Scientist: The target is a ribosomal subunit interface protein from Ralstonia.

Target sequence: MVTHPVEVSFQDVPYSDAIQAAVSRFAARLDRLRCGITRCRAILTSGQATKRGPRCPFTAHIEVEIPGRRLVSDTVSDIDVHVALLGAFQDMVRAMQLAGPGG

Starting nanobody, numbered sequentially along the chain: QVQLVESGGGSVQAGGSLRLSCAASGNTDIIRAMGWFRQAPGKEREGVAALIIRYGSTYYADSVKGRFTVSLDNAKNTVYLQMNSLKPEDTALYYCAAIGPRPFYDVDDLGDYNYWGQGTQVTVSA

Backbone model:
């Protein structure tokens, strides 16, 4: 169990218990990669916003706070919300690995 | 390909308020995040506030939390910094900055910001 807030925001996307659970499991994996995480937030949206052209189905976005750092993943949209979520977490793993040890 | 223009700086007495604006032009669809930085004489440039465009997430330096609010007007491609309860310590040159496309970034890292404005001066008298 993680000891920091883990938030999931569903913006124009139906609420899902499965997604909540998946985010919690990914947050626990991030804690094993790097101690000191003070906040983890996942944001799920329908891919649209201010873009011109066809609406993308789903976009996942991860924000992680560590002392002195606020890391953000910029995720590619996917028709499958679980694939979008996995992609965002994989990008966050890369961000945390590249941020260096005590950074 | 993105230009940022700040405005709204000026002089005010302690306890007063100012509202800074940062208008973005050019290829603004590529902007991922916008932030405000400041640099006081003899000090290094430091982050003040940031906003993630697509999601509206906001971040603040501890020294300004509760006093400053960053917001976005998508229709005008303009980010605002509302500065309330100003203190002499807030005196600085304030810069608007923006992050372009990248797979991940740190909103507190000046090196991740691709575009910078010219700065607008804020002076707070005791």
């Amino acid at each position: 169990m993680v000891t920091h807030p883990v938030e999931v925001s569903f913006q124009d996307v139906p609420y899902s218990d499965a997604i909540q659970a998946a985010v919690s499991r990914f947050a626990a994996r991030l804690d094993r990669l790097r101690c000191g995480i003070t906040r983890c937030r996942a944001i799920l949206t329908s891919g649209q916003a201010t873009k011109r052209g066809p609406r993308c189905p789903f976009t996942a976005h991860i924000e992680v706070e560590i002392p002195g750092r606020r890391l953000v993943s910029d995720t590619v949209s996917d028709i499958d919300v679980h694939v979008a979520l996995l992609g965002a977490f994989q990008d966050m793993v890369r961000a945390m690995q590249l941020a260096g040890p005590g950074g | 390909q993105v230009q940022l223009v700040e405005s709204g700086g000026g002089s005010v007495q302690a306890g007063g308020s100012l509202r800074l604006s940062c208008a973005a032009s050019g290829n603004t669809d590529i902007i991922r995040a916008m932030g405000w930085f400041r640099q006081a004489p003899g000090k290094e440039r430091e982050g003040v506030a940031a906003l993630i465009i697509r999601y509206g997430s906001t971040y603040y330096a501890d020294s300004v939390k509760g006093r400053f609010t960053v917001s976005l007007d998508n229709a005008k491609n303009t980010v605002y910094l509302q500065m309330n309860s100003l203190k002499p310590e807030d005196t600085a040159l304030y810069y608007c900055a923006a992050i372009g496309p990248r797979p991940f970034y740190d909103v507190d890292d000046l090196g991740d910001y691709n575009y910078w404005g010219q700065g607008t001066q804020v002076t707070v008298s005791a």

Colleague: All structures and outcomes here are computed, with each design judged at its predicted interface rather than measured.

Scientist: The first design changes the nanobody's Asp29 to Asn, Arg54 to Glu, Phe104 to Leu and Tyr105 to Leu. What do the originals touch?

Colleague: In CDR3, Phe104 rests on the target's helix at Arg94, Ala95 and Leu98, while Tyr105 lies against target Val72 and pairs with its backbone. Arg54 grazes target Thr59 and Thr75, and Asp29 has no lasting contact. Predicted binding is greatly reduced, with no reliable pose. Losing two aromatic rings may matter, but the edits can't be separated.

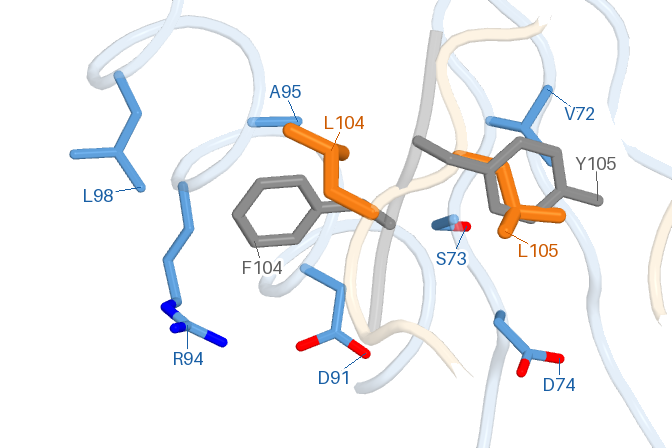
Phe104 to Leu and Tyr105 to Leu, overlaid on the parent's pose near Val72, Arg94 and Leu98, with old side chains gray, new ones orange and target residues blue. Only one of the repeated predictions is pictured each time, with dashes for its possible hydrogen bonds; the text follows the consensus of the predictions, so the two can differ.

Scientist: What about Pro103 to Arg?

Colleague: The proline makes a backbone hydrogen bond with target Asp74. Predicted affinity increases, so this becomes the parent for further edits. Arginine keeps that bond and reaches target Asp91, forming a salt bridge that probably outweighs repulsion from nearby target Arg94.

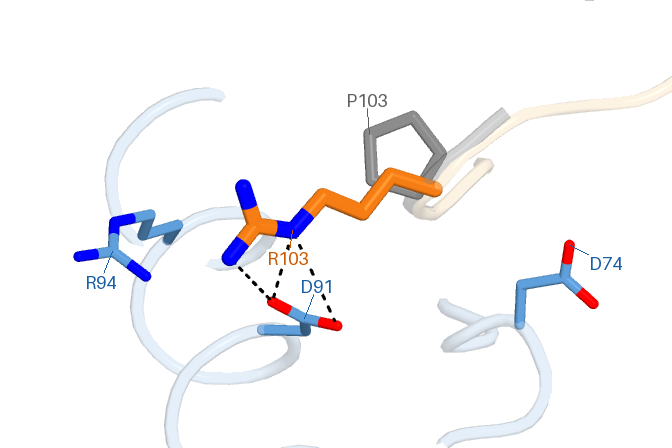
Pro103 to Arg, with target Asp74, Asp91 and Arg94.

Scientist: Next come Ile52 to Val, Gly100 to Val, Arg103 to Ala and Phe104 to Tyr.

Colleague: Ile52 touches target Val72, Gly100 has no stable contact, and the other two meet the helix. The design is predicted to bind worse. Tyr104 keeps the ring's contacts, but Val52 only brushes the target and Ala103 loses the Asp91 bridge, a plausible but unisolated cause.

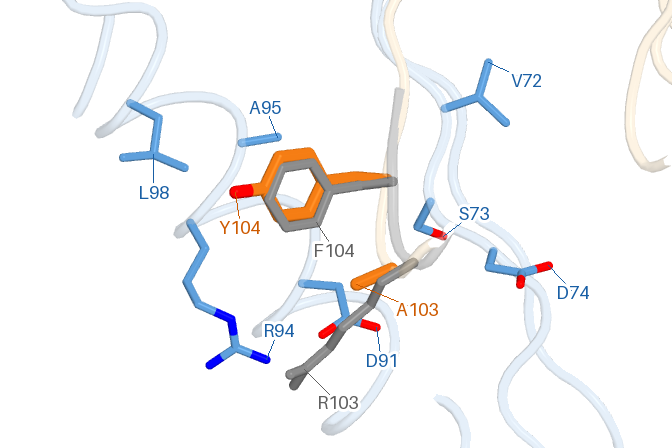
Phe104 to Tyr and Arg103 to Ala, with target Asp91, Arg94, Ala95 and Leu98.

Scientist: And Tyr59 to Pro, in CDR2?

Colleague: The tyrosine hydrogen-bonds to target Glu63 and leans on Glu65 and Arg70. The edit is computed to be very unfavorable, leaving no trustworthy pose. Proline lacks a backbone NH and may distort the nanobody's strand here.

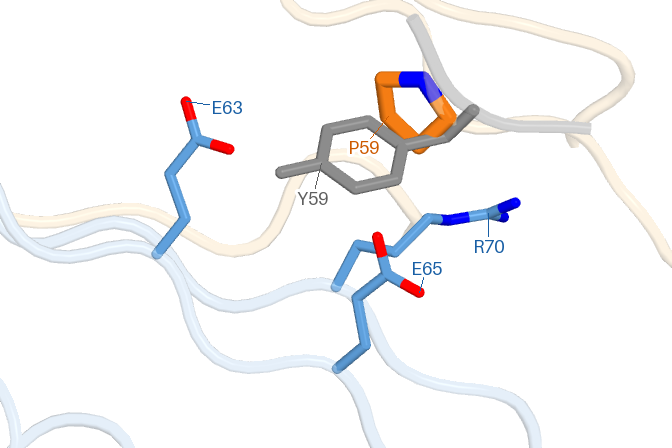
Tyr59 to Pro, with target Glu63, Glu65 and Arg70.

Scientist: How does Tyr105 to Asp fare?

Colleague: Tyr105 meets target Val72 through both packing and a backbone bond. Predicted affinity decreases sharply, and the pose becomes uncertain. A short, charged side chain is probably a poor cover for hydrophobic valine.

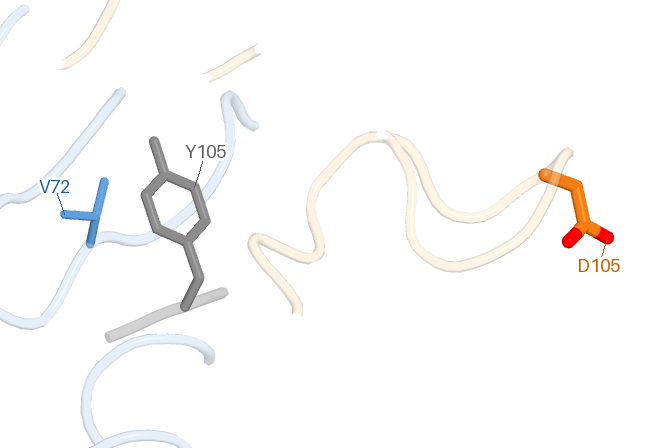
Tyr105 to Asp, overlaid on the parent's pose beside target Val72.

Scientist: Suppose we change Asp106 to Arg.

Colleague: This CDR3 aspartate forms a salt bridge with target Arg69, touches Leu71 and hydrogen-bonds to Arg70's backbone. The design is far inferior by the score. Arginine reaches target Leu98 and Ala99 but puts positive charge beside Arg69, and the nanobody's Asp108 loses its bridge to Arg70. Trading attraction for repulsion likely explains much of the drop.

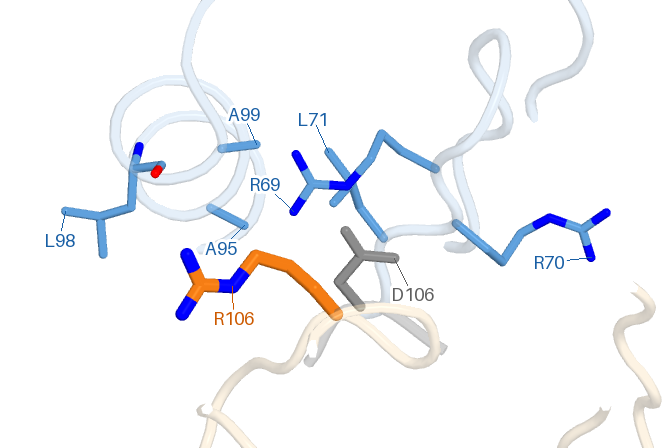
Asp106 to Arg, with target Arg69, Arg70, Leu71, Leu98 and Ala99.

Scientist: What does Ile52 to Val do alone?

Colleague: This CDR2 isoleucine sits against target Val72. Predicted binding is essentially unchanged, and the parent stays. Valine just skims target His61, Glu63 and Val72, so the extra methyl group seems to contribute little.

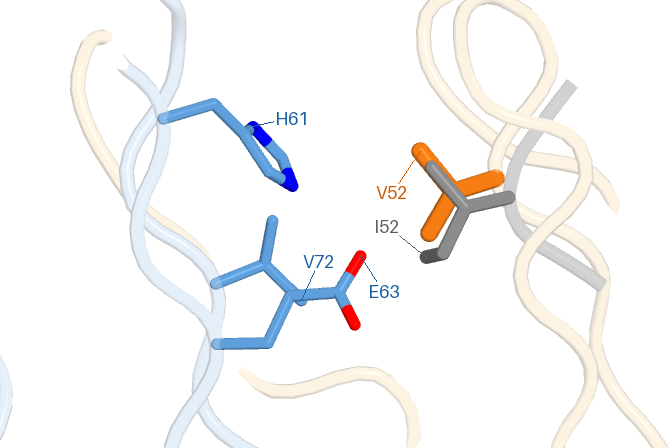
Ile52 to Val, with target His61, Glu63 and Val72.

Scientist: Now combine Arg32 to Asn, Ile52 to Val, Tyr105 to Ile and Asp106 to Glu.

Colleague: Arg32, in CDR1, makes a salt bridge with target Asp74. Ile52 and Tyr105 touch Val72, and Asp106 pairs with Arg69. This design is predicted to bind much worse and has no dependable pose. Val52 alone is neutral, so suspicion falls on the other three.

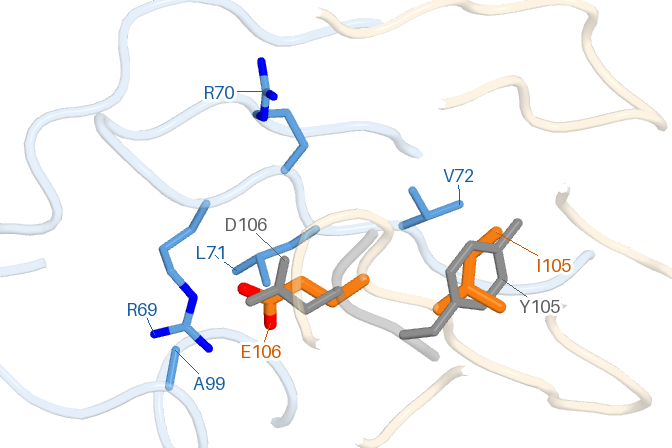
Asp106 to Glu and Tyr105 to Ile, overlaid on the parent's pose near target Arg69, Leu71 and Val72.

Scientist: What happens with Tyr55 to Asn?

Colleague: This CDR2 ring lies on target Ile43 and His61 and hydrogen-bonds to Thr75. Predicted binding is reduced. Asparagine still touches Ile43 and His61 and bonds to Glu63 instead, so the contacts don't readily explain the loss.

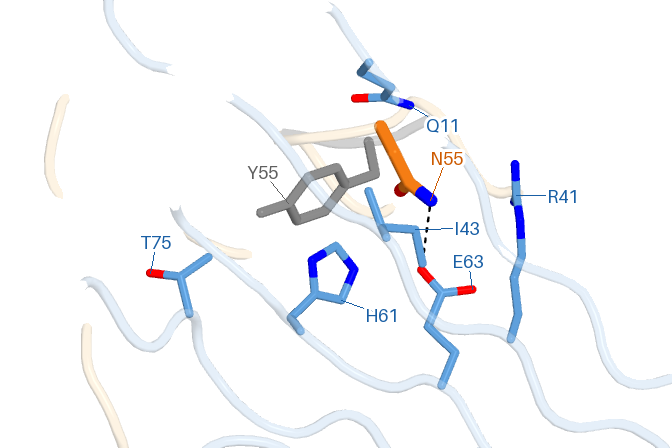
Tyr55 to Asn, with target Ile43, His61, Glu63 and Thr75.

Scientist: And Val107 to Trp?

Colleague: Val107 nestles against target Arg70, and their backbones are hydrogen-bonded. The edit is computed to be strongly unfavorable, with no convincing pose. The bulky indole may crowd the two backbones apart.

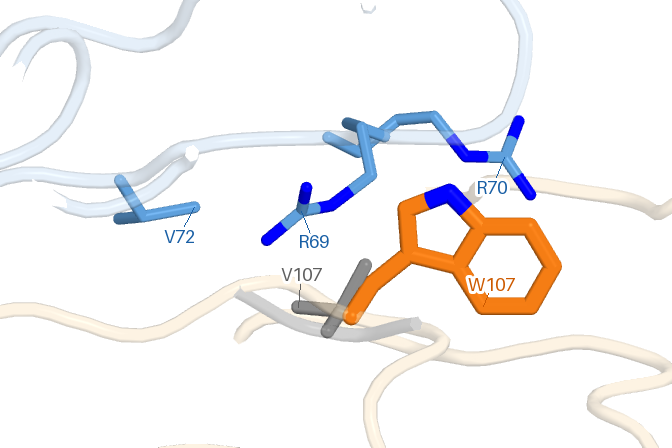
Val107 to Trp, overlaid on the parent's pose near target Arg69, Arg70 and Val72.

Scientist: How about Tyr55 to Ser?

Colleague: Again the edit replaces the ring touching target Ile43, His61 and Thr75. The design is superior by the score and becomes the parent. Serine touches Ile43 and hydrogen-bonds to Glu63, while the nanobody's Arg54 settles against Thr75. Asparagine gives those contacts too, so they can't be the whole reason. Perhaps the smaller hydroxyl group fits more easily.

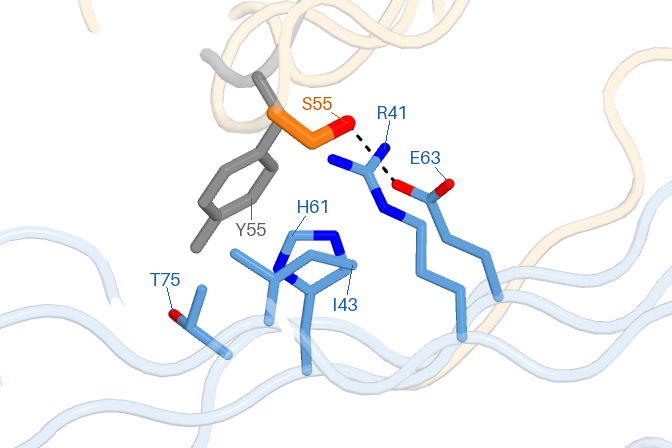
Tyr55 to Ser, with target Ile43, His61, Glu63 and Thr75.

Scientist: Next is Arg103 to Leu.

Colleague: The arginine bridges to target Asp91 and shares a backbone bond with Asp74. Predicted affinity decreases steeply. Leucine keeps only the backbone bond, and the nanobody's Phe104 loses touch with target Arg94. The charge pair probably helps hold CDR3 against the helix.

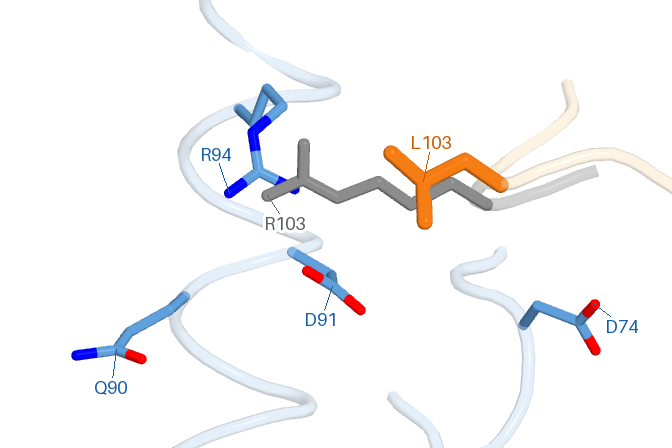
Arg103 to Leu, with target Asp74, Asp91 and Arg94.

Scientist: What about Ala33 to Thr, Thr58 to Tyr, Tyr59 to Leu and Asp108 to Tyr together?

Colleague: Ala33 and Thr58 have no persistent contacts. Tyr59 meets target Glu63, Glu65 and Arg70. Asp108 touches target Gly68 and holds Arg70 by a salt bridge and a bond to its backbone. Predicted binding is improved, and all four edits enter the parent. Tyr108 spreads across Gly68, Arg69 and Arg70, while Leu59 touches only Arg70. Positions 33 and 58 stay off the target, and a few CDR2 contacts vanish. Broader packing around the arginines may help, though no single edit can be credited from this design.

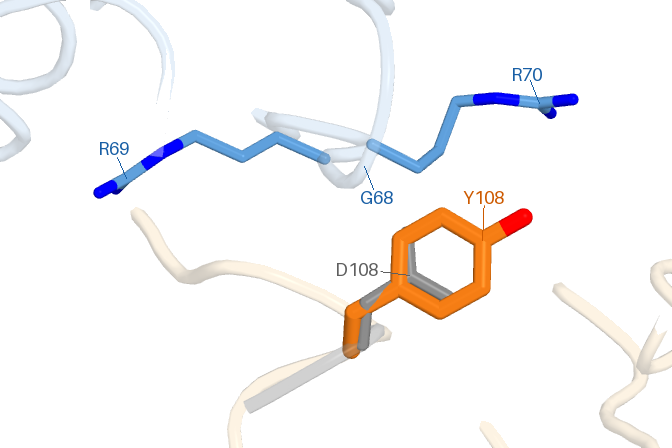
Asp108 to Tyr, with target Gly68, Arg69 and Arg70.

Scientist: And Asp106 to Tyr?

Colleague: The aspartate still pairs with target Arg69, touches Leu71 and bonds to Arg70's backbone. The design is predicted to bind far worse. Tyrosine touches Arg69 and Leu71 but makes neither polar link, and the nanobody's Tyr108 slips off Gly68 and Arg69. Together with the arginine result, this suggests that position 106 needs its negative charge.

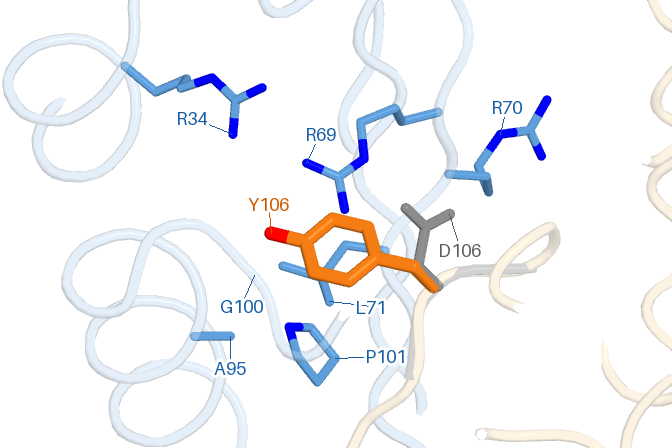
Asp106 to Tyr, with target Arg69, Arg70 and Leu71.

Scientist: Consider Ile52 to Leu, Ser55 to Thr, Ser57 to Leu and Tyr105 to Ser.

Colleague: Ile52 now rests on target Glu63, both serines hydrogen-bond to it, and Tyr105 covers Val72. The set is computed to be highly unfavorable, and no pose is credible. Leucine can't replace Ser57's hydroxyl, and serine offers Val72 little surface, but the blame can't be apportioned.

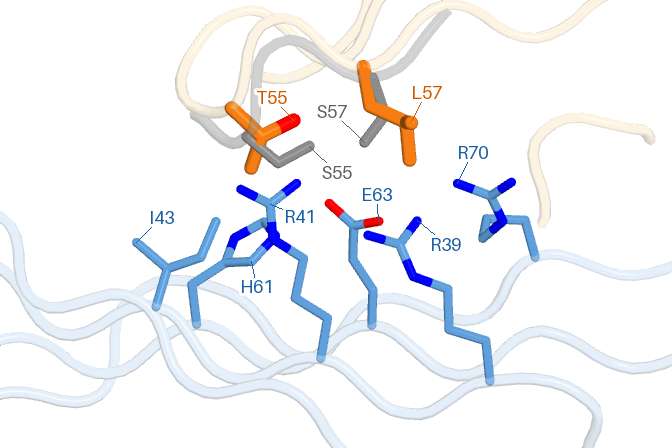
Ser55 to Thr and Ser57 to Leu, overlaid on the parent's pose near target Arg41, Ile43 and Glu63.

Scientist: Then Ser55 to Ala, Ser57 to Arg, Asp106 to Trp and Tyr108 to Trp?

Colleague: The serines hold target Glu63, Asp106 pairs with Arg69, and Tyr108 lies along Gly68 to Arg70. Predicted binding is severely reduced, again without a reliable pose. Removing Asp106's charge could be enough, though both hydroxyls also go and the added bulk may clash.

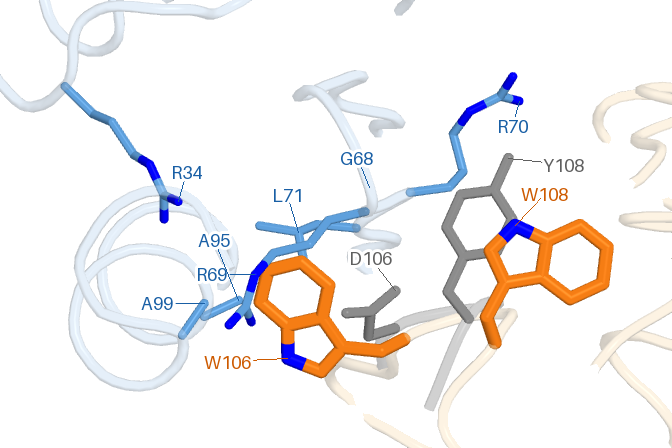
Asp106 to Trp and Tyr108 to Trp, overlaid on the parent's pose near target Gly68, Arg69, Arg70 and Leu71.

Scientist: What if we revert Tyr108 to Asp?

Colleague: The ring spans target Gly68, Arg69 and Arg70. Predicted affinity decreases. Aspartate touches Arg69 and bonds to Arg70's backbone without regaining its salt bridge, and the nanobody's Asp106 loses some contacts with both arginines. This isolates a benefit from Tyr108, probably through its broad, flat surface.

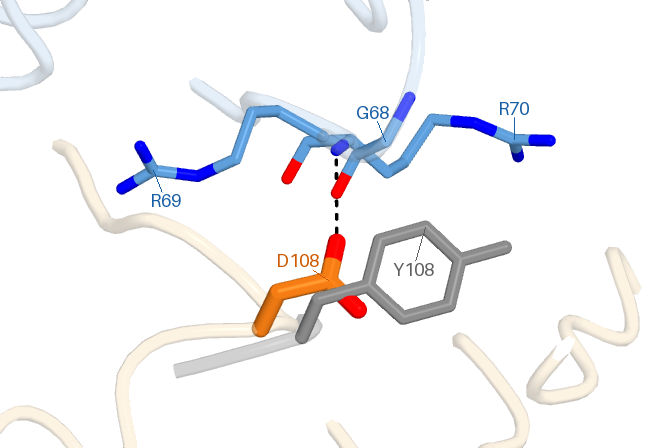
Tyr108 to Asp, with target Gly68, Arg69 and Arg70.

Scientist: And reverting Leu59 to Tyr?

Colleague: Leucine touches only target Arg70. The design is inferior by the score. Tyrosine adds contact with Glu65, and the nanobody's Ser55 and Ser57 regain target Ile43 and Arg41 respectively, though the old bond from Tyr59 to Glu63 doesn't return. Leucine is favored here for reasons the contacts don't reveal.

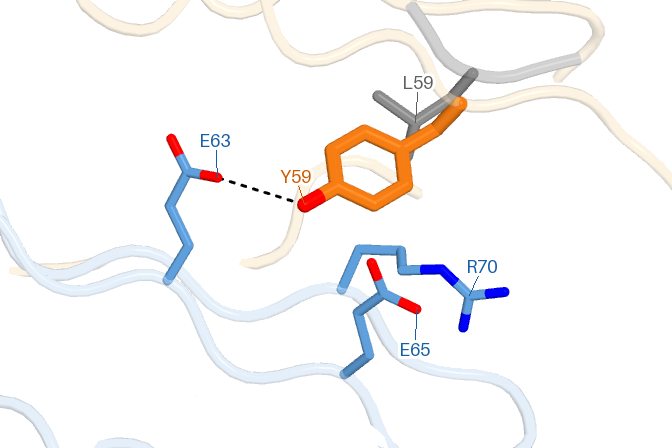
Leu59 to Tyr, with target Glu63, Glu65 and Arg70.

Scientist: Which design is best overall?

Colleague: The one carrying Ala33 to Thr, Tyr55 to Ser, Thr58 to Tyr, Tyr59 to Leu, Pro103 to Arg and Asp108 to Tyr. It is predicted to bind far better than the start, with a confidently modelled interface.

Its sequence is: QVQLVESGGGSVQAGGSLRLSCAASGNTDIIRTMGWFRQAPGKEREGVAALIIRSGSYLYADSVKGRFTVSLDNAKNTVYLQMNSLKPEDTALYYCAAIGPRRFYDVYDLGDYNYWGQGTQVTVSA

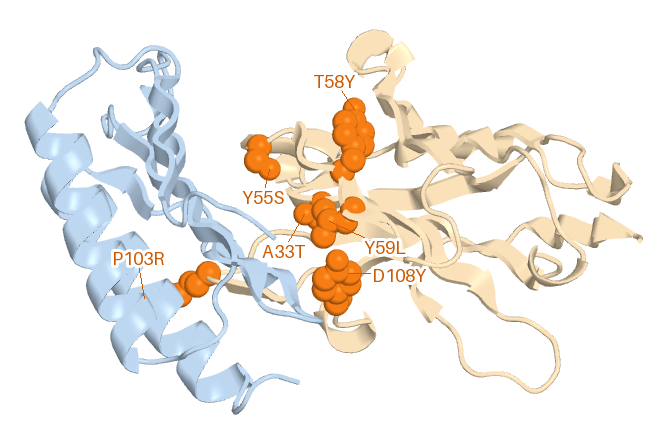
The final complex, with the target pale blue, the nanobody pale orange and side chains that differ from the start as orange spheres.

Scientist: So what does this target want from a binder?

Colleague: The predictions favor a CDR3 that pairs backbones with the target strand at Arg70 and Val72, using compact Val107 and aromatic Tyr105. They favor opposite charges in specific places: Arg103 against target Asp91, and Asp106 against target Arg69. Tyr108 suits the target's Gly68 to Arg70 stretch better than another acid does. Phe104 on the helix and Arg32 at target Asp74 persist, though neither is edited alone.

In CDR2, the favored arrangement has small hydroxyl side chains at 55 and 57 bonding to target Glu63, and leucine at 59 against Arg70. Arg54 contacts target Thr45, Thr59 and His61 in the final model, and position 52 tolerates valine. The predictions argue against proline at 59, aspartate at 105, tryptophan at 107, and giving up the charge at either 103 or 106.